The target is an EF-hand domain-containing protein from Paragonimus.

Target sequence: MDCEKEVLNLLMTADKNGDGELSASELEEFMKTIKCPMLKHRCQEFIKKYDKNNDNSLDVKELAACFAKH

Starting binder sequence: SEIEELLDEAERLVRRLIRARRRGMPIRRIRERILAMSMRATILIDLEEEEPLSEEERRRLRRMRRRRASILQLVIALNN

The two are predicted to dock like this:
Amino acid sequence: MDCEKEVLNLLMTADKNGDGELSASELEEFMKTIKCPMLKHRCQEFIKKYDKNNDNSLDVKELAACFAKH
Amino acid sequence: SEIEELLDEAERLVRRLIRARRRGMPIRRIRERILAMSMRATILIDLEEEEPLSEEERRRLRRMRRRRASILQLVIALNN
Repeated sequence: MDCEKEVLNLLMTADKNGDGELSASELEEFMKTIKCPMLKHRCQEFIKKYDKNNDNSLDVKELAACFAKH
Repeated sequence: SEIEELLDEAERLVRRLIRARRRGMPIRRIRERILAMSMRATILIDLEEEEPLSEEERRRLRRMRRRRASILQLVIALNN
């Protein structure tokens, strides 16, 4: 399984409502669940940086590509 | 720095992953934690790049990105 697909699979577990997007709250909760907590405002700032439509969420496929890059 | 401490801990977890895998122990949770630490590092590095940075600071961030990428490649390669 390639890196992007493995990261995507993990991020999909964080997408509780199954809409293909992660909010800052979902990202924060995911990090907390996996014992790698991140301050919510940093999650918000990161989401906002890439949030083109200003709905405070990001497409999980775009997030996986972002996290999988090297 | 916070990012360097995170990467130091992630590298320690990679070594633990290697030992656990060698012993045939379950590795799913430790792999997931290292992946999450890699994601957290990406977030922190990207946010730091929003700031005005000296050339020295930019070089330091590039080195941290490379450390993060290496950790990610290792954890992906070390499956089941």

All structures and effects described here are computed predictions, and none has been confirmed by experiment.

The first mutant, I76V in the binder's third helix, ranks higher than the starting design. Valine rests against target C3 and E6 just as isoleucine does. Being one carbon smaller, it may fit more comfortably, though the unchanged partners leave the gain unexplained. This mutant becomes the running best.

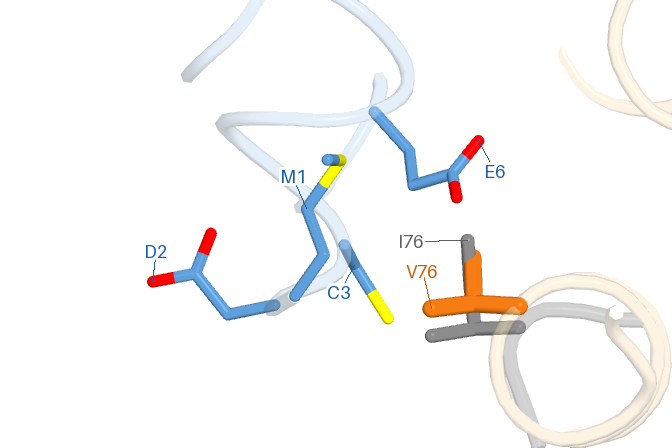
I76V beside target M1, D2, C3 and E6, with the old side chain gray, the new one orange and the target residues blue. Here and below, any dashes link polar atoms that lie close in one sampled model; the text counts only contacts that most of the models share.

With L72M, one turn earlier in that helix, computed binding goes down. Leucine touches target C3 and A68, whereas methionine keeps only C3, and binder M39 also loses target L11 and M31. Both side chains are hydrophobic, so leucine's shape is probably what matters. L72 stays.

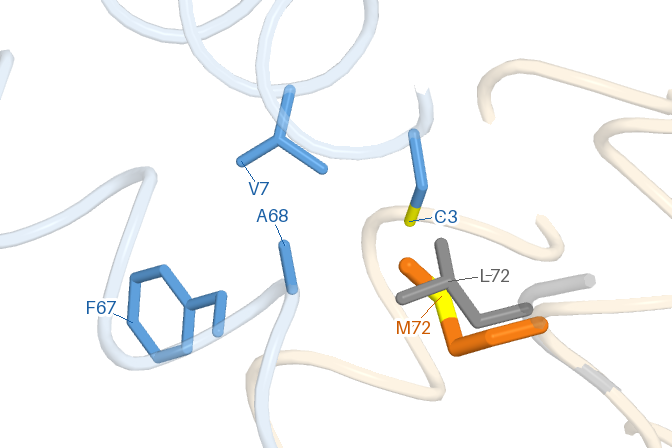
L72M among target C3, V7, F67 and A68.

The double mutant R33S/L72I ranks far lower than the running best. Binder R33, in the second helix, only grazes target I34 and K35, and serine has no lasting partner. Isoleucine at 72 keeps target C3 but loses A68, as methionine did. That recurring loss is suggestive, but the two substitutions cannot be judged separately.

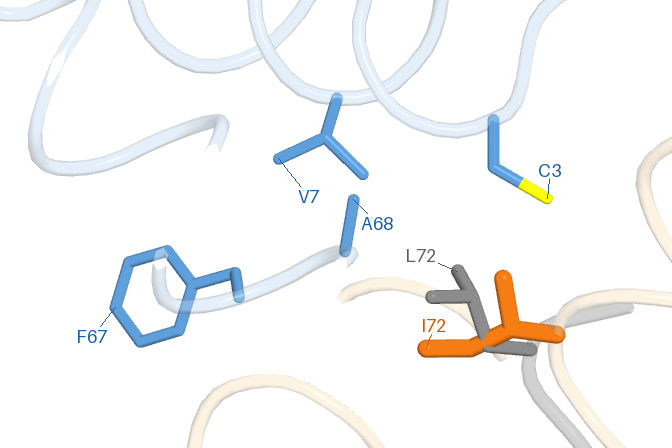
L72I with target C3, V7, F67 and A68.

M39S, in the middle of the second helix, is predicted to diminish binding sharply. Methionine reaches into a hydrophobic pocket formed by target V7, L10, L11, F30, M31 and F67. With serine, the binder can no longer be placed reliably. A short, polar side chain would leave that pocket largely empty, which suggests that M39 is an anchor.

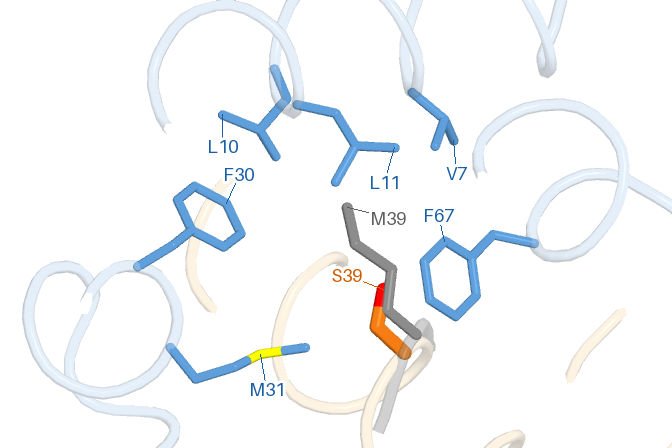
M39S laid onto the earlier design's pose, amid target V7, L10, L11, F30, M31 and F67.

R65K/A69T, in the third helix, is disfavored by the calculation. Binder R65 sits near the like charge of target K69, while lysine just brushes target H70. Threonine trades alanine's packing against H70 for a hydrogen bond to its backbone. These changes sound helpful, and binder D46 even gains a salt bridge to target K49. However, D46 loses its backbone hydrogen bond there and binder L72 loses target A68, which may outweigh the gains.

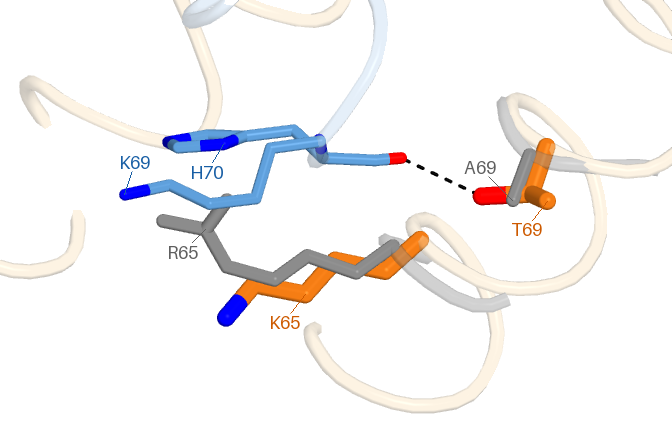
R65K/A69T next to target K69 and H70.

E2M/E32D leaves computed binding about where it was. In the first helix, binder position 2 gives up a salt bridge with target R42 and instead lies against target K35 and C36. In the second, the shorter aspartate still touches target L10. Binder R31 also loses its salt bridge with target E6. The changes may cancel or simply matter little, and neither is kept.

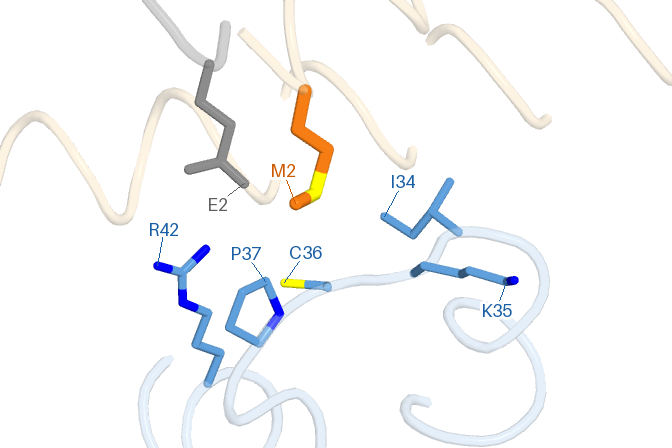
E2M with target I34, K35, C36, P37 and R42.

Under M37L/R40I, both in the second helix, the modelled interaction gets much weaker. In the running best, binder M37 leans on target C36, while R40 lies along target C36 and M38 and hydrogen-bonds to the backbone of P37. The mutant has no dependable docked arrangement. Isoleucine's side chain cannot donate that bond, a plausible cause, although M37L may contribute.

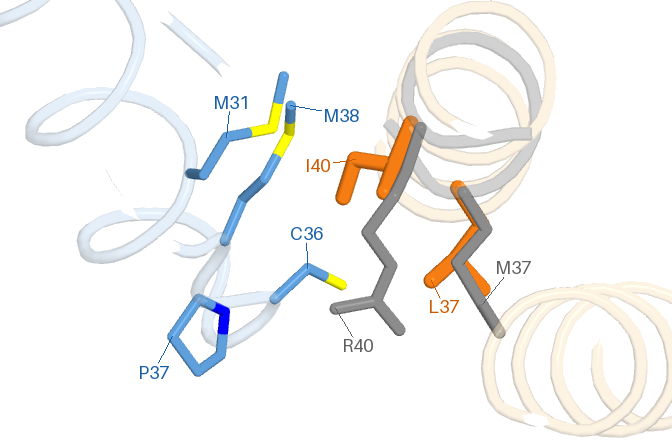
M37L/R40I near target M31, C36, P37 and M38.

R68H, in the third helix, ranks far lower. Arginine hydrogen-bonds to the backbone of target F67 and K69, near the end of the chain, and with histidine the binder's placement becomes uncertain. Histidine is shorter and mostly neutral, so it probably serves these backbone carbonyls less well than a long, positive side chain.

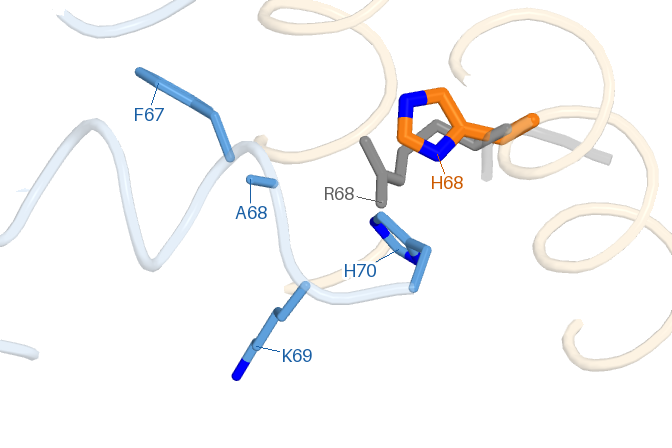
R68H beside target F67, A68, K69 and H70.

The calculation strongly disfavors L35K/A36F. These neighbors in the second helix make nonpolar contacts, L35 with target L10 and A36 with target I34 and C36. Once both are replaced, no trustworthy complex emerges. Lysine brings charge to a greasy contact and phenylalanine brings a ring where a methyl group sat, so either could disrupt the fit.

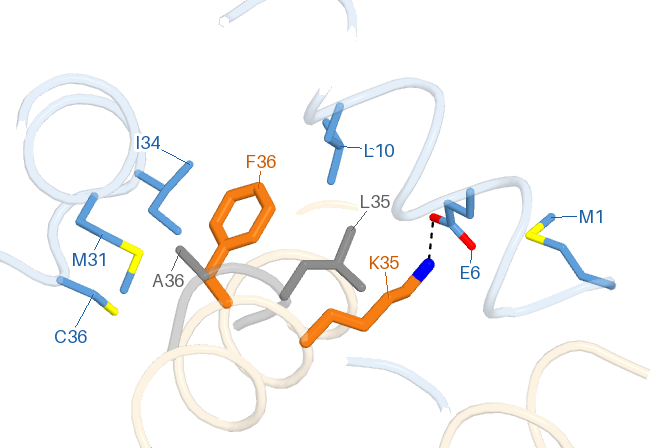
L35K/A36F with target E6, L10, M31, I34 and C36.

R31K, earlier in the second helix, ranks about level with the running best. Lysine preserves arginine's salt bridge with target E6, so either positive side chain appears to serve. The running best retains R31.

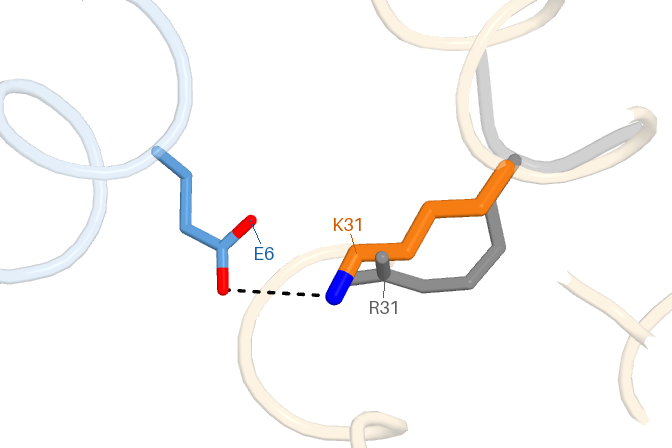
R31K facing target E6.

Computed binding goes down steeply with A36Y/R40M. Binder A36 normally nestles against target I34 and C36, and R40 bonds to the backbone of target P37, but this mutant finds no convincing position. It repeats two earlier features, an aromatic ring at 36 and no side-chain donor at 40, without showing which is more costly.

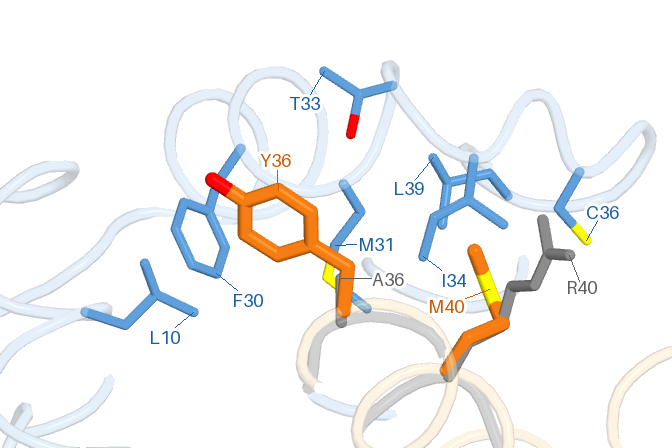
A36Y/R40M among target L10, F30, M31, I34 and C36.

E56R makes no appreciable difference to the modelled interaction. Neither glutamate nor arginine at this third-helix position holds a contact with the target, which probably explains why even a charge reversal is tolerated. It is not carried forward.

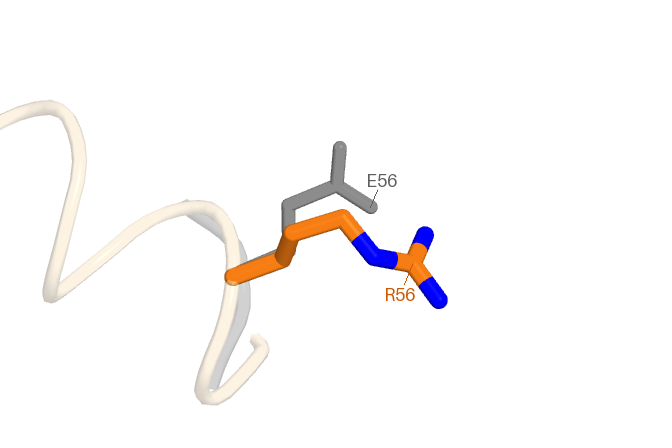
E56R, with no target residue near enough to draw.

The calculation is similarly indifferent to E2S. Serine drops the first helix's salt bridge with target R42 and picks up nothing in return. Together with the earlier E2M/E32D mutant, this suggests that the bridge contributes little, as is common for charge pairs exposed to water. The running best is unchanged.

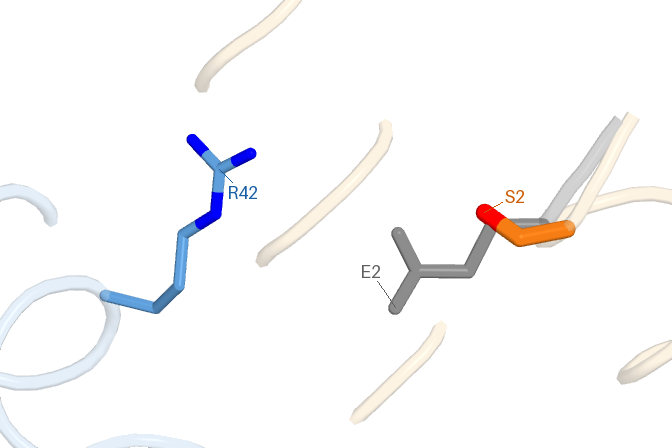
E2S and target R42.

M39I/Q73A is predicted to diminish binding greatly. Isoleucine at 39 retains target V7 and F67 but loses L10, L11, F30 and M31. In the third helix, binder Q73 rests on target C3 and H70, whereas alanine hardly reaches C3. The poorly filled pocket echoes M39S and suggests that reach matters as well as hydrophobicity, though Q73A may share the blame.

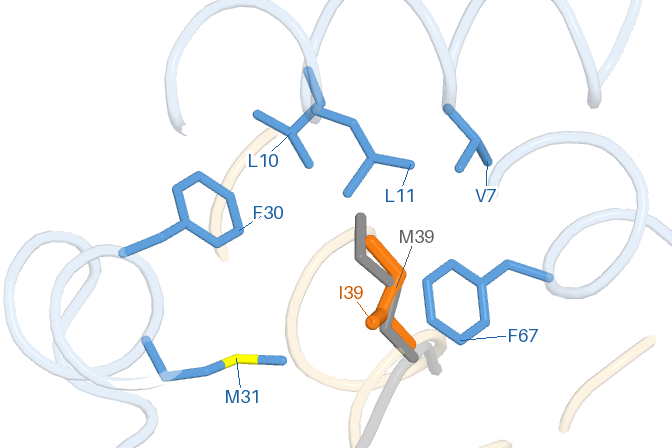
M39I amid target V7, L10, L11, F30, M31 and F67.

With L35A alone, the modelled interaction becomes far weaker. Leucine covers target L10, and trimming it to a methyl group leaves the binder without a well-defined placement. This isolates position 35 as important, presumably because a sizable hydrophobic side chain shields the edge of the pocket that holds binder M39.

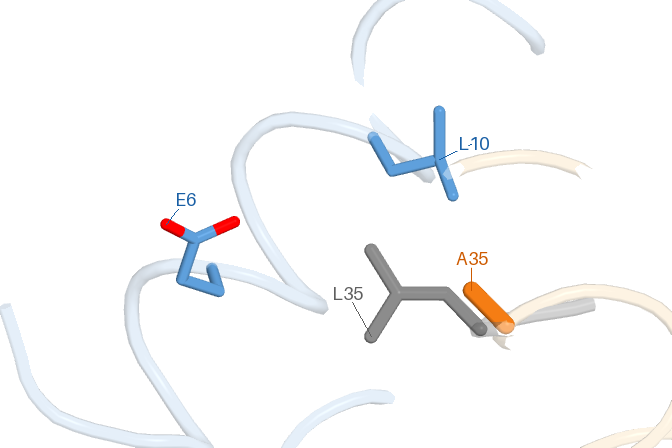
L35A laid onto the earlier design's pose, beside target E6 and L10.

A36G/R40K is predicted to boost binding. Glycine only skims target M31, I34 and C36, where alanine pressed on the latter two. Lysine keeps arginine's hydrogen bond to the target P37 backbone and its contact with M38, while exchanging C36 for M31. Elsewhere, binder V76 gains target M1, and binder M39 loses target L11 and M31. Less bulk may let the second helix settle better while keeping its donor, but neither substitution can be credited alone. Both join I76V in the running best.

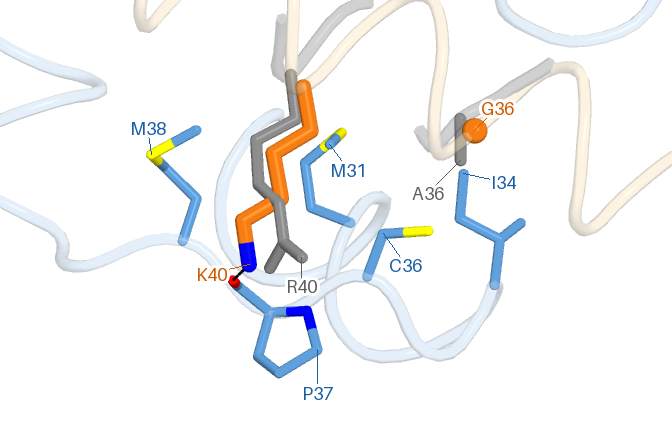
A36G/R40K against target M31, I34, C36, P37 and M38.

Against this new running best, I45A/L72M ranks far lower. Position 45, in the second helix, has no regular target partner before or after. Methionine at 72 again loses target A68, and binder R68 loses its bond to the target K69 backbone. L72M was already unfavorable alone, and I45A may add to that by loosening the binder's own packing.

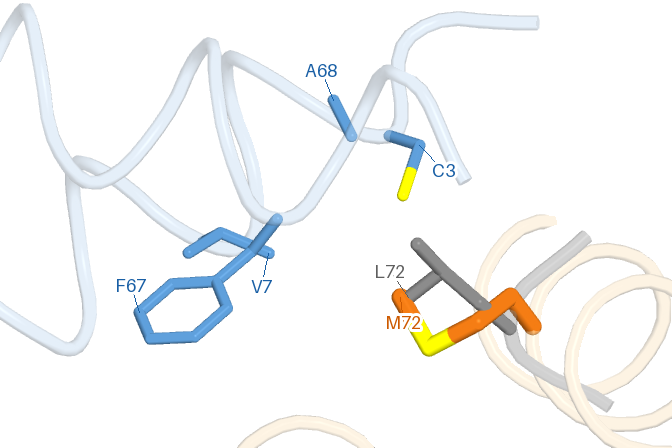
L72M near target C3, V7, F67 and A68.

I43R, in the second helix, is strongly disfavored by the calculation. Isoleucine sits among target M38, F46 and F67, and with arginine the prediction settles on no clear complex. The likely reason is the cost of burying a long, charged group among nonpolar side chains.

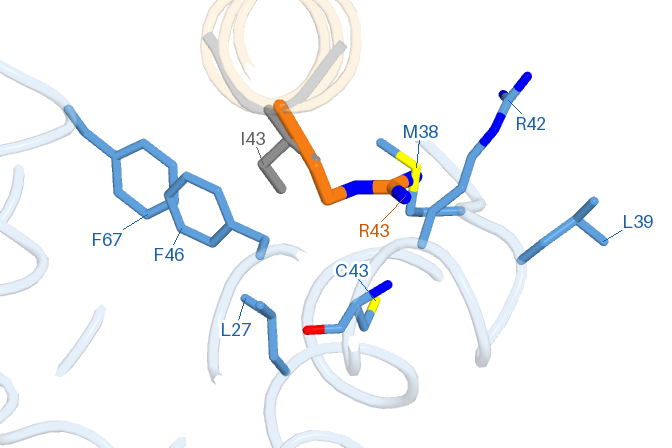
I43R laid onto the earlier design's pose, with target L27, M38, R42, F46 and F67.

For E50L/R68K, computed binding holds roughly steady. Leucine, at the end of the second helix, still touches target K49 but cannot form glutamate's salt bridge, and binder D46 forms one instead. Lysine at 68 bonds to the backbone of target F67 and H70, rather than F67 and K69, and binder T42 also gains a bond to H70. Lysine thus seems able to do arginine's job, at least in this pairing. Neither substitution is adopted.

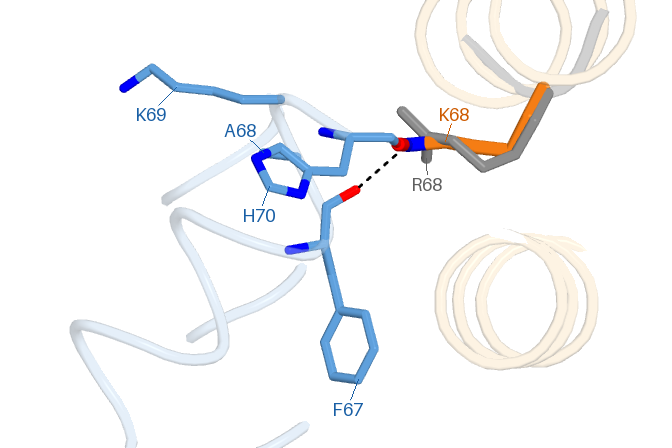
R68K alongside target F67, A68, K69 and H70.

The best design overall is A36G/R40K/I76V, which ranks higher than the starting binder and has a confidently predicted interface.

Final binder sequence: SEIEELLDEAERLVRRLIRARRRGMPIRRIRERILGMSMKATILIDLEEEEPLSEEERRRLRRMRRRRASILQLVVALNN

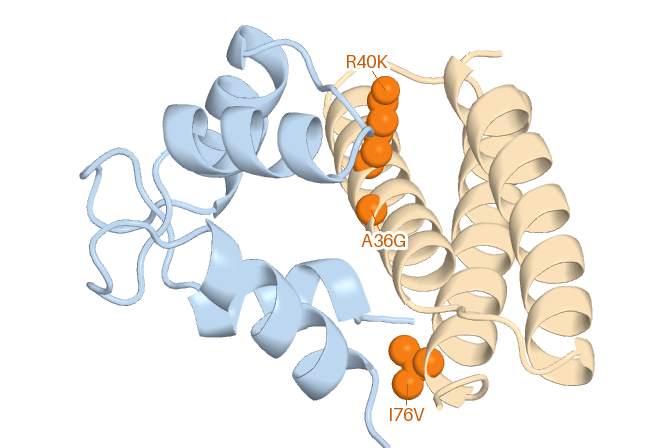
The whole final complex, with the target pale blue, the binder pale orange and the side chains that differ from the start as orange spheres.

The predictions favor a binder whose second helix lays a hydrophobic ridge along this target. That means leucine at 35 against target L10, a long, flexible methionine at 39 reaching target V7, L10, F30 and F67, and isoleucine at 43 among target M38, F46 and F67. Beside the ridge, they favor a very small residue at 36 paired with a long hydrogen-bond donor at 40 for the target P37 backbone, with glycine and lysine the best pair tried.

On the third helix, they favor arginine, or possibly lysine, at 68 for the backbone near target F67, leucine at 72 against target C3 and A68, and the compact valine at 76. Binder positions 2 and 56 are forgiving, and 31 accepts arginine or lysine. The clearest things to avoid are shrinking 35 or 39, putting a charge at 43, and placing histidine at 68 or methionine at 72. Aromatic rings at 36 and purely nonpolar side chains at 40 also look unfavorable, although that evidence comes only from double mutants.